# An antibody Fv against a HicB-like antitoxin

The binder covers a helical face of its target, a neighbouring strand and several surrounding loops. That target is a HicB-like antitoxin domain-containing protein from Bacillota. All structures and outcomes here come from computation, not experiment.

Target sequence: MKIGYYAIFDYNEYDEKEEAYGISISFPDIPECISCARSEEEGLLMAQEALKLNTLTMQVYELPKMTPLKDINLKDNEKAFFISYNTEDIDLSEFTFYDDEGNVIFLQRK

Starting Fv: VH: QVQLKESGPGILQPSQTLSLTCSFSGFPPLLPAMIISWIRQPSGKGLEWLAHILLAGFKYYNPSLKSRLKISKDTSNNQVFLKITSVDTADTATYYCVQSPFDYWGQGTSVTVSS VL: DIVLTQSPGSLAVSLGQRATISCRASESVTSSGTSYVHWYQQKPGQPPKLLIYRSSYRASGIPDRFSGSGSRTDFTLTINPVEADDVATYYCQQVKKRPLTFGAGTKLEIK

This is the structural model for those sequences.
């Protein structure tokens, strides 16, 4: 199954207070899904990793509706990128852990 | 097994700096988008979100406390730190670290600022 | 900041009856059809335990007598039937906007 959402790349200038990475990444449809990057190329990879992390444990009925690009209001310092992954291509060992009894559990979604 | 464990001074005096450590283990490989948050709870009272840090480095502070808070990380040792400067008795609470998006909470560490 | 107002502050419910806890947000916490409110149970000496996430989904291992509903600004946690093990304080949390905020809590007691 393919999962995809638009990410907003915010090209902020460096902020000494926040130790900013130059690019802040957010997903309008998944407010808890955030990341950051030092370049656009890195950002595409970081955005995909964040999307996987935040959606891997969702059932199909839990997946938010995707907002189409035309309905996303971009500020002057922002770009939108469609970020997607195929659930069949996931290496589950990256996202699986074990309880105290040694049973495999998938991470609980919050 | 997944664990988060907070550690701190237990007791400190007004005007000192509170230093807290969150140690975490048992997660899948640490990923840049994982988030560690600090939440506190005074005895018999509600919960207050203080700050969070992405393991990639992004930080955000509760604006009401921002001038007194510093969050940092040492990912090579699986630790996140919180400092609160100029403490007073209002900072007496149980302090929790929380991993998101998986909603794992530490057991909490009790901090008392003596009057 | 998004303010969450819980009501009532406390309630006493007979075993086997229904308990209803309200959480009202000062602005909408719904985005793209999903409501970003979570419900926690906390017993003395323990960290909060997740019951309901995104308004209506039960966390792993939570019995179906716990349910959540609501959208935009008005949310409800329902416990039906109430059992002795449910004596605790219940908190709502919004995670749509930073700073993340919690309601003040609702104590549930058995009468």
């Amino acid at each position: 199954m393919k999962i995809g959402y638009y990410a907003i790349f915010d090209y902020n200038e460096y902020d000494e207070k926040e130790e900013a990475y130059g690019i802040s990444i957010s997903f309008p449809d998944i407010p808890e899904c955030i990341s950051c990057a030092r370049s656009e190329e890195e950002g595409l990879l970081m955005a995909q990793e964040a999307l996987k992390l935040n959606t891997l444990t969702m059932q199909v009925y839990e997946l938010p509706k995707m907002t189409p690009l035309k309905d996303i209001n971009l500020k002057d310092n922002e770009k939108a990128f469609f970020i997607s992954y195929n659930t069949e291509d996931i290496d589950l060992s990256e996202f699986t852990f074990y309880d105290d009894e040694g049973n495999v559990i998938f991470l609980q979604r919050k | 097994q997944v664990q988060l464990k907070e550690s701190g001074p237990g007791i400190l005096q007004p005007s000192q700096t509170l230093s807290l450590t969150c140690s975490f283990s048992g997660f899948p490989p640490l990923l840049p988008a994982m988030i560690i948050s600090w939440i506190r709870q005074p005895s018999g009272k509600g919960l207050e979100w203080l700050a969070h840090i992405l393991l990639a480095g992004f930080k955000y502070y509760n604006p009401s406390l921002k001038s007194r808070l510093k969050i940092s990380k040492d990912t090579s040792n699986n630790q996140v730190f919180l400092k609160i400067t100029s403490v007073d008795t209002a900072d007496t609470a149980t302090y929790y670290c929380v991993q998101s998006p998986f909603d794992y909470w530490g057991q909490g560490t009790s901090v008392t600022v003596s009057s | 900041d998004i303010v969450l107002t819980q009501s009532p502050g406390s309630l006493a419910v007979s075993l086997g009856q229904r308990a209803t806890i309200s959480c009202r947000a000062s602005e909408s916490v719904t985005s793209s059809g999903t409501s970003y409110v979570h419900w926690y149970q906390q017993k003395p000496g323990q960290p909060p335990k997740l019951l309901i996430y995104r308004s209506s989904y039960r966390a792993s291992g939570i019995p179906d007598r716990f349910s959540g509903s609501g959208s935009r600004t008005d949310f409800t946690l329902t416990i039906n039937p109430v059992e002795a093990d449910d004596v605790a304080t219940y908190y709502c949390q919004q995670v749509k906007k930073r700073p993340l905020t919690f309601g003040a809590g609702t104590k549930l007691e058995i009468k």

Binder residues are marked HC (heavy chain) or LC (light chain) and numbered sequentially along each chain; unmarked residues are the target's. Each trial modifies the parent sequence, meaning the best design so far.

## The helical face and a flanking loop

Problem 1. HC Pro32 touches Met46, while HC Pro101 lies against Leu53 and Asn54 and makes a backbone hydrogen bond to Arg109. Are histidine in place of HC Pro32 and aspartate in place of HC Pro101 predicted to enhance binding?

Solution. No, predicted binding falls sharply, and the complex cannot be modelled reliably. Polar groups may suit these greasy spots poorly, but neither mutation can be blamed individually.

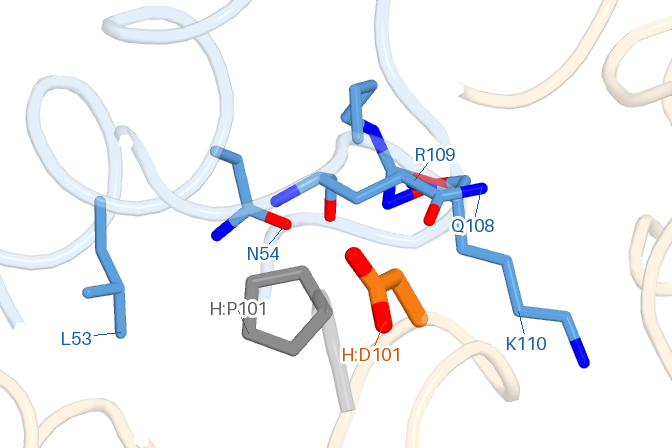
Aspartate in place of HC Pro101, overlaid on the parent's pose near Leu53, Asn54 and Arg109, with the old side chain gray, the new one orange and target residues blue. In every panel, a dashed line is a polar contact in that particular model; only those that persist from model to model count as bonds in the text.

Problem 2. Is a variant with only glutamate in place of HC Pro101, beside Leu53 and Asn54, predicted to be the better binder?

Solution. No, it is predicted worse. Glutamate only grazes those residues, and the bond to Arg109 disappears. A compact nonpolar ring probably fits against leucine better than an acid does.

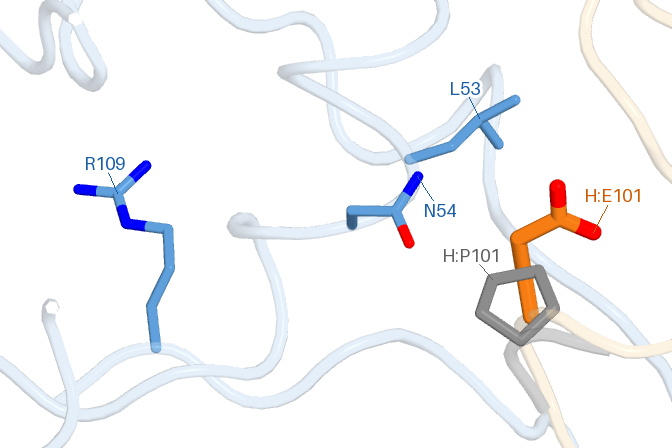
Glutamate in place of HC Pro101, with Leu53, Asn54 and Arg109.

Problem 3. LC Ser32 hydrogen-bonds to Asp29 and Thr67. With asparagine in its place, is the Fv expected to bind more tightly?

Solution. No, predicted binding is essentially unchanged. Asparagine bonds instead to the backbone of Lys65 and Met66, apparently an even trade.

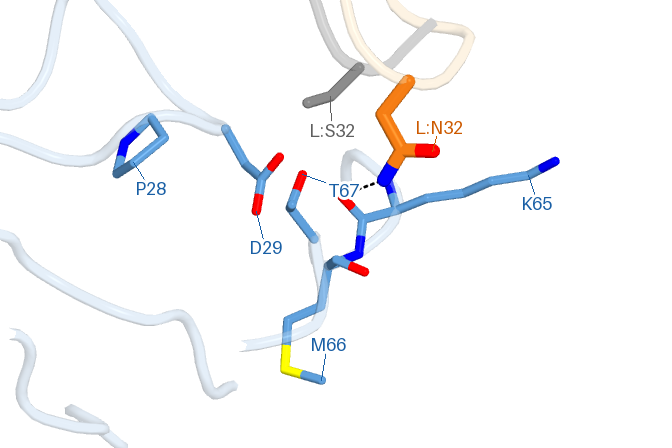
Asparagine in place of LC Ser32, with Asp29, Lys65, Met66 and Thr67.

## Ile34, Glu62 and the target's tail

Problem 4. HC Ile35 touches Ile34, and HC Asp103 touches Lys110. Do leucine in place of HC Ile35 and serine in place of HC Asp103 enhance modelled binding?

Solution. No, modelled binding stays about level. Leucine preserves the hydrophobic contact. Serine hardly reaches Lys110, though neighbouring HC Phe102 gains a backbone bond to it.

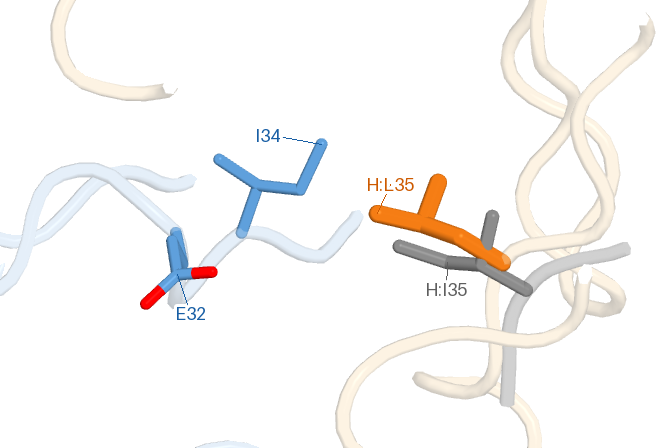
Leucine in place of HC Ile35, with Glu32 and Ile34.

Problem 5. LC Arg54 forms a salt bridge with Glu62 but sits near the like-charged Arg109. Is glutamine in place of LC Arg54 predicted to make a better binder?

Solution. No, it is predicted far worse, and no trustworthy complex emerges. The salt bridge probably matters more than any relief from repulsion.

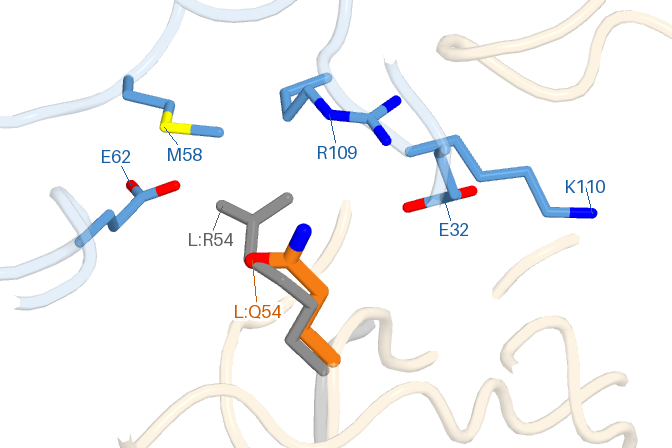
Glutamine in place of LC Arg54, overlaid on the parent's pose near Glu62 and Arg109.

Problem 6. HC Asp103 rests against Lys110. Is binding expected to be tighter with asparagine in its place?

Solution. Yes, tighter binding is predicted, and this variant becomes the parent sequence. Asparagine has no lasting target contact, while HC Leu54 gains Cys36 and LC Arg54 gains Met58. The local contacts do not explain the improvement, and the serine variant, also uncharged here, showed none.

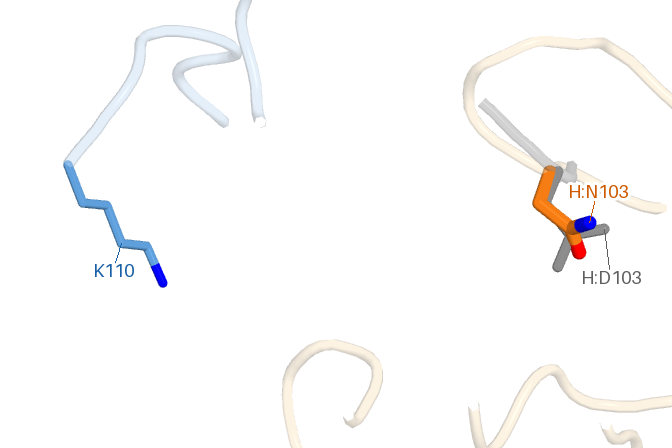
Asparagine in place of HC Asp103, with Lys110.

## The strand and the adjoining helix

Problem 7. HC Leu54 covers Ile34, Ser35 and Cys36. Is glutamine in place of HC Leu54 predicted to enhance binding?

Solution. No, it reduces predicted binding. Glutamine hydrogen-bonds to the Ile34 backbone but stays snug only against Ser35. The new bond seems not to repay the lost hydrophobic cover.

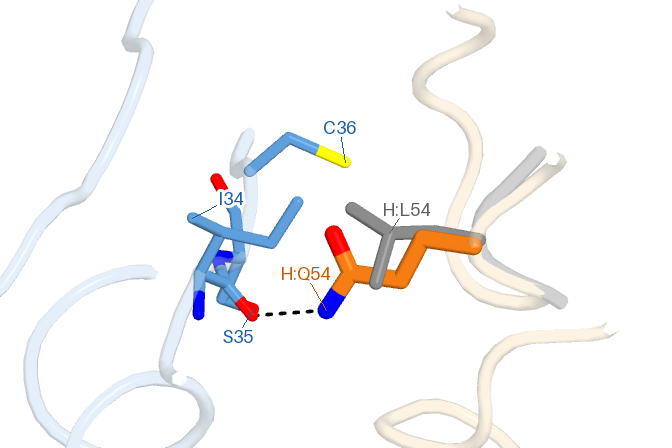
Glutamine in place of HC Leu54, with Ile34, Ser35 and Cys36.

Problem 8. HC Ala33 sits against Ala50, and HC Tyr104 brushes Ile105. Are leucine in place of HC Ala33 and methionine in place of HC Tyr104 predicted to give a better binder?

Solution. No, the pair is predicted worse. Leucine reaches Met46, Glu49 and Ala50, while methionine finds no regular partner. Crowding at the helix or loss of the aromatic ring could be responsible.

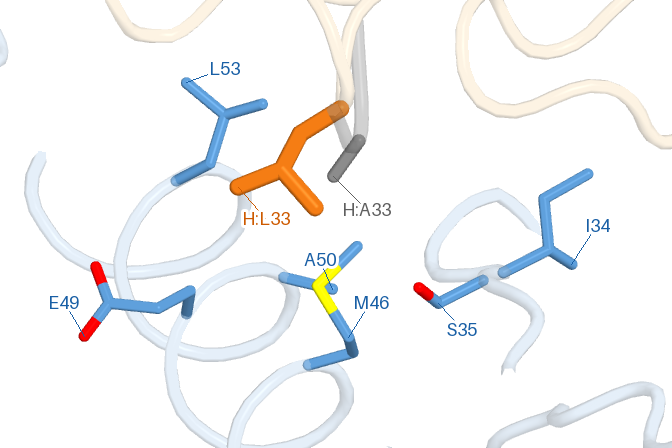
Leucine in place of HC Ala33, with Met46, Glu49 and Ala50.

## Around Phe97, Pro31 and Glu62

Problem 9. HC Tyr104 has only its light contact with Ile105. Is tryptophan in place of HC Tyr104 expected to tighten binding?

Solution. No, computed binding is much the same. The larger ring meets Phe97, so it seems to be accommodated without adding much.

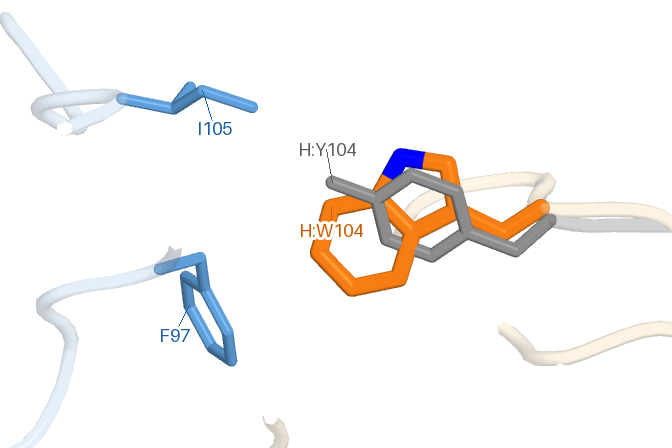
Tryptophan in place of HC Tyr104, with Phe97 and Ile105.

Problem 10. HC Pro28 touches Phe97, and LC Ser31 hydrogen-bonds to the backbone of the target's Pro28. Do serine in place of HC Pro28 and alanine in place of LC Ser31 enhance predicted binding?

Solution. Yes, predicted binding improves, and both mutations join the parent sequence. HC Ser28 bonds backbone to backbone with Thr96, and LC Ala31 settles against Pro31. HC Leu31 also gains Leu53, and HC Tyr104 bonds to the Tyr98 backbone. Serine has the backbone NH that proline lacks, and alanine suits a nonpolar ring, so either mutation may contribute.

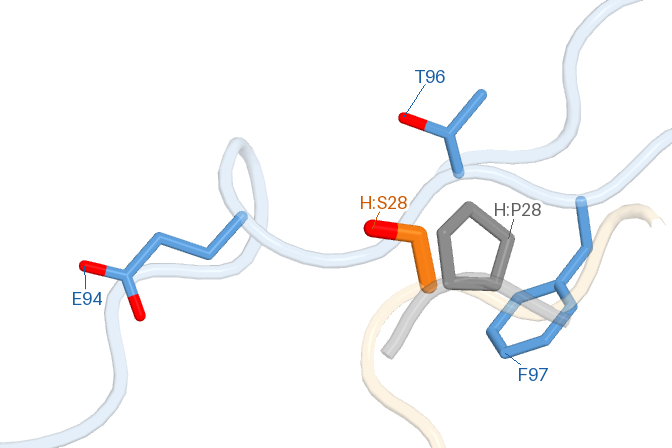
Serine in place of HC Pro28, with Glu94, Thr96 and Phe97.

Problem 11. In this parent, LC Arg54 still pairs with Glu62, now without Arg109 close by. Is glutamine in place of LC Arg54 predicted to be better here?

Solution. No, it is again predicted far worse, with no dependable pose. The same result in two backgrounds suggests that this charge pair anchors the LC.

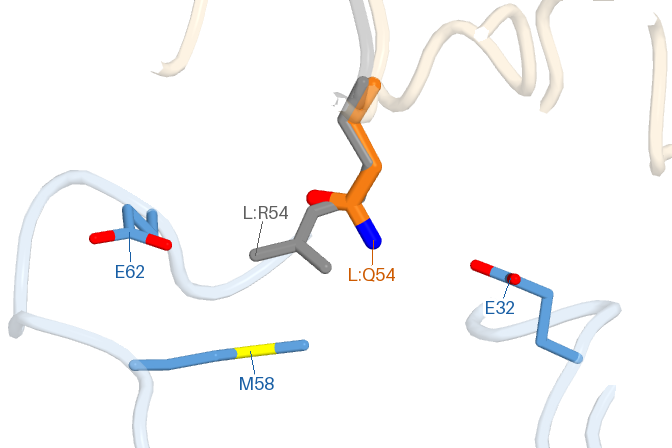
Glutamine in place of LC Arg54, overlaid on the parent's pose near Met58 and Glu62.

Problem 12. HC Phe102 contacts Leu53 and Phe97. With arginine in its place, is the Fv expected to bind more tightly?

Solution. No, predicted binding is weaker. Arginine keeps Phe97 but loses Leu53, and HC CDR1 loses contacts with Leu53, Phe95 and Thr96. A charge probably unsettles this hydrophobic cluster.

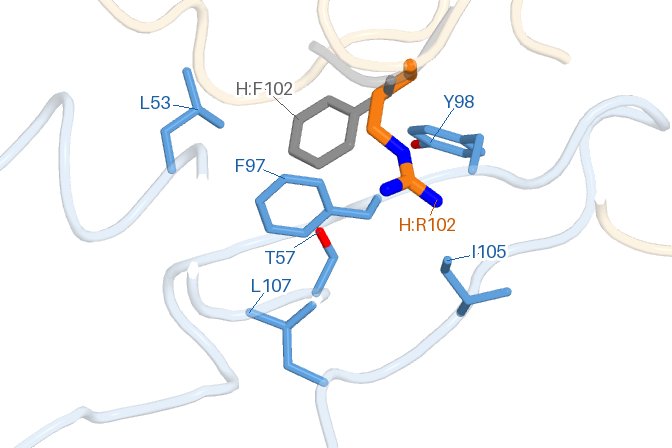
Arginine in place of HC Phe102, with Leu53, Phe97 and Ile105.

Problem 13. LC Lys96 leans on Pro31. Does glutamine in place of LC Lys96 enhance modelled binding?

Solution. No, modelled binding is essentially unaltered. Glutamine only skims Pro31, suggesting that neither this contact nor the charge contributes much.

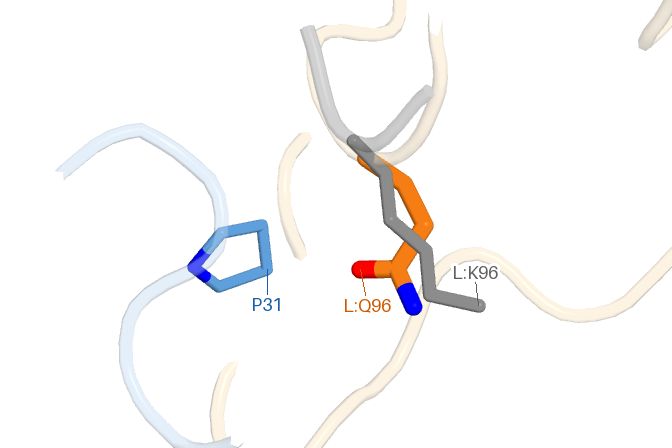
Glutamine in place of LC Lys96, with Pro31.

## Around Cys36, the helix and Pro64

Problem 14. HC Phe58 spreads over Tyr21, Ile23, Ser24 and Cys36. Is alanine in place of HC Phe58 predicted to make the better binder?

Solution. Yes, it is predicted better and enters the parent sequence. Alanine retains only Cys36, and the distant LC Ser32 gains Lys65. The ring may have been crowding the strand, though the contacts alone do not establish this.

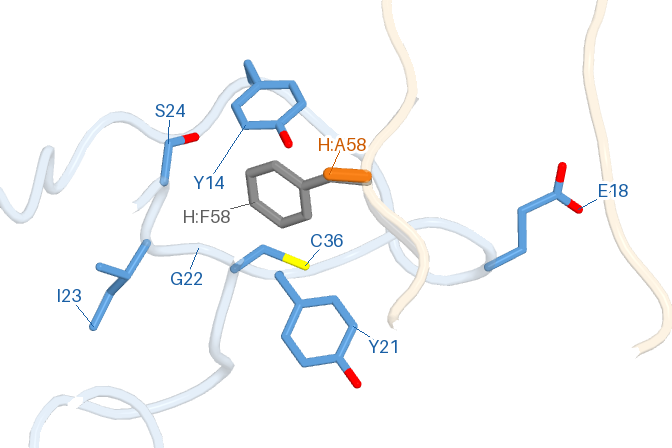
Alanine in place of HC Phe58, with Tyr21, Ile23, Ser24 and Cys36.

Problem 15. HC Leu30 has no consistent contact with the target. Is phenylalanine in place of HC Leu30 expected to tighten binding?

Solution. No, predicted binding hardly changes. The ring reaches Glu49, Lys52, Leu53 and Phe95, and LC Lys49 gains a salt bridge with Asp100. However, neighbouring HC residues lose contacts with Phe95, Thr96 and Phe97, so gains and losses appear to cancel.

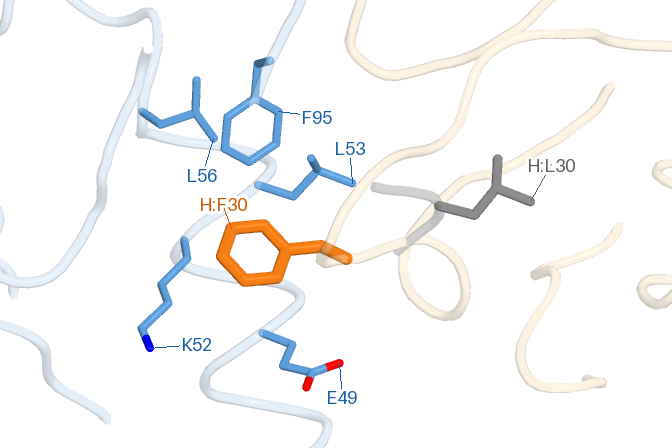
Phenylalanine in place of HC Leu30, with the parent overlaid on the new pose near Glu49, Lys52, Leu53 and Phe95.

Problem 16. HC Ser28 bonds to the Thr96 backbone, and HC Met34 touches Leu53 and Phe97. Are alanine in place of HC Ser28 and proline in place of HC Met34 predicted to enhance binding?

Solution. No, they greatly reduce predicted binding. Alanine merely brushes Glu94 and proline Leu53; the Thr96 bond goes, as do neighbouring contacts with Phe95 and Phe97. Proline may distort the loop, but the two mutations are not tested separately.

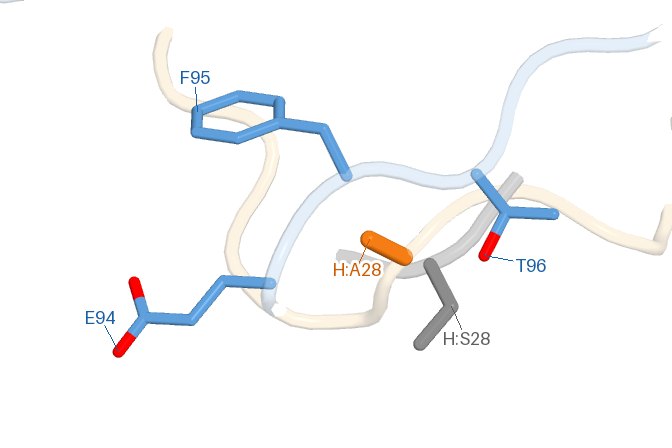
Alanine in place of HC Ser28, with Glu94, Phe95 and Thr96.

Problem 17. LC Thr34 lightly touches Glu62 and Pro64. Is valine in place of LC Thr34 predicted to give a better binder?

Solution. No, it is predicted comparable. Valine fits more closely against Pro64, perhaps offset by LC Ser32 losing its hydrogen bond to Thr67.

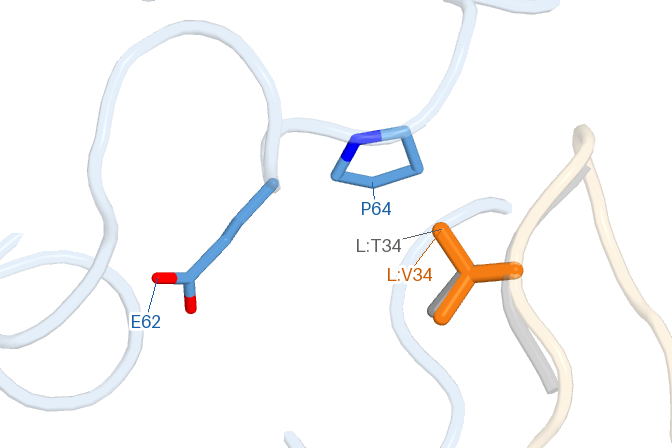
Valine in place of LC Thr34, with Glu62 and Pro64.

Problem 18. HC Ala33 touches Ala50 and bonds through its backbone to Glu49, while HC Gly57 grazes Tyr21 and Cys36. With glutamate in place of HC Ala33 and leucine in place of HC Gly57, is tighter binding expected?

Solution. No, predicted binding is far weaker. Glutamate lies against Glu49 and Ala50 without the backbone bond, and leucine meets Tyr21. Repulsion between the acids is plausible, as is loop strain from replacing glycine.

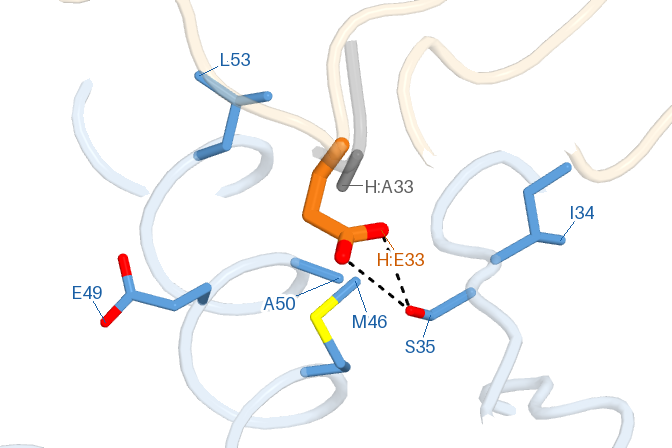
Glutamate in place of HC Ala33, with Met46, Glu49 and Ala50.

## The whole interface

The best design comes from trial 14. It carries HC Ser28, HC Ala58, HC Asn103 and LC Ala31, and its confidently modelled complex is predicted to bind far better than the starting one.

Best design: VH: QVQLKESGPGILQPSQTLSLTCSFSGFSPLLPAMIISWIRQPSGKGLEWLAHILLAGAKYYNPSLKSRLKISKDTSNNQVFLKITSVDTADTATYYCVQSPFNYWGQGTSVTVSS VL: DIVLTQSPGSLAVSLGQRATISCRASESVTASGTSYVHWYQQKPGQPPKLLIYRSSYRASGIPDRFSGSGSRTDFTLTINPVEADDVATYYCQQVKKRPLTFGAGTKLEIK

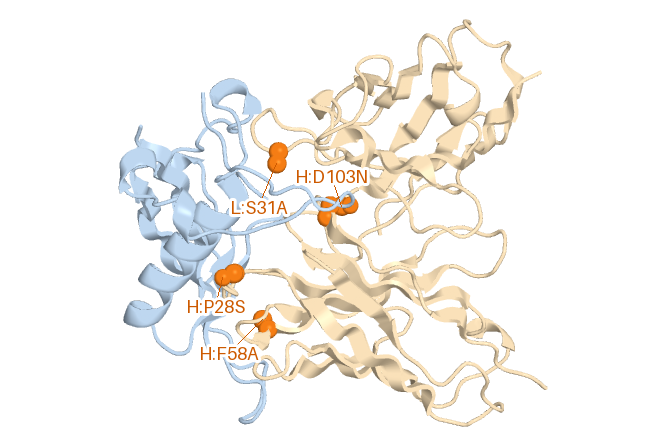
The whole complex, with the target pale blue, the binder pale orange and side chains changed from the start as orange spheres.

The predictions favor hydrophobic cover for two patches. HC Leu31, HC Met34, HC Pro101 and HC Phe102 gather around Leu53, Phe95 and Phe97, while HC Ile35 and HC Leu54 cover the strand from Ile34 to Cys36. Among polar contacts, the strongest evidence supports LC Arg54 opposite Glu62.

The predictions also favor alanine at HC 58, asparagine at HC 103, and the combination of HC Ser28, whose backbone pairs with Thr96, with LC Ala31 beside Pro31. LC 32, LC 34 and LC 96 tolerate the replacements tried.

They disfavor charges at HC 101 and HC 102, and glutamine at position 54 of either chain. Larger side chains at HC 33 and proline at HC 34 also look risky, although they appear only in paired mutations.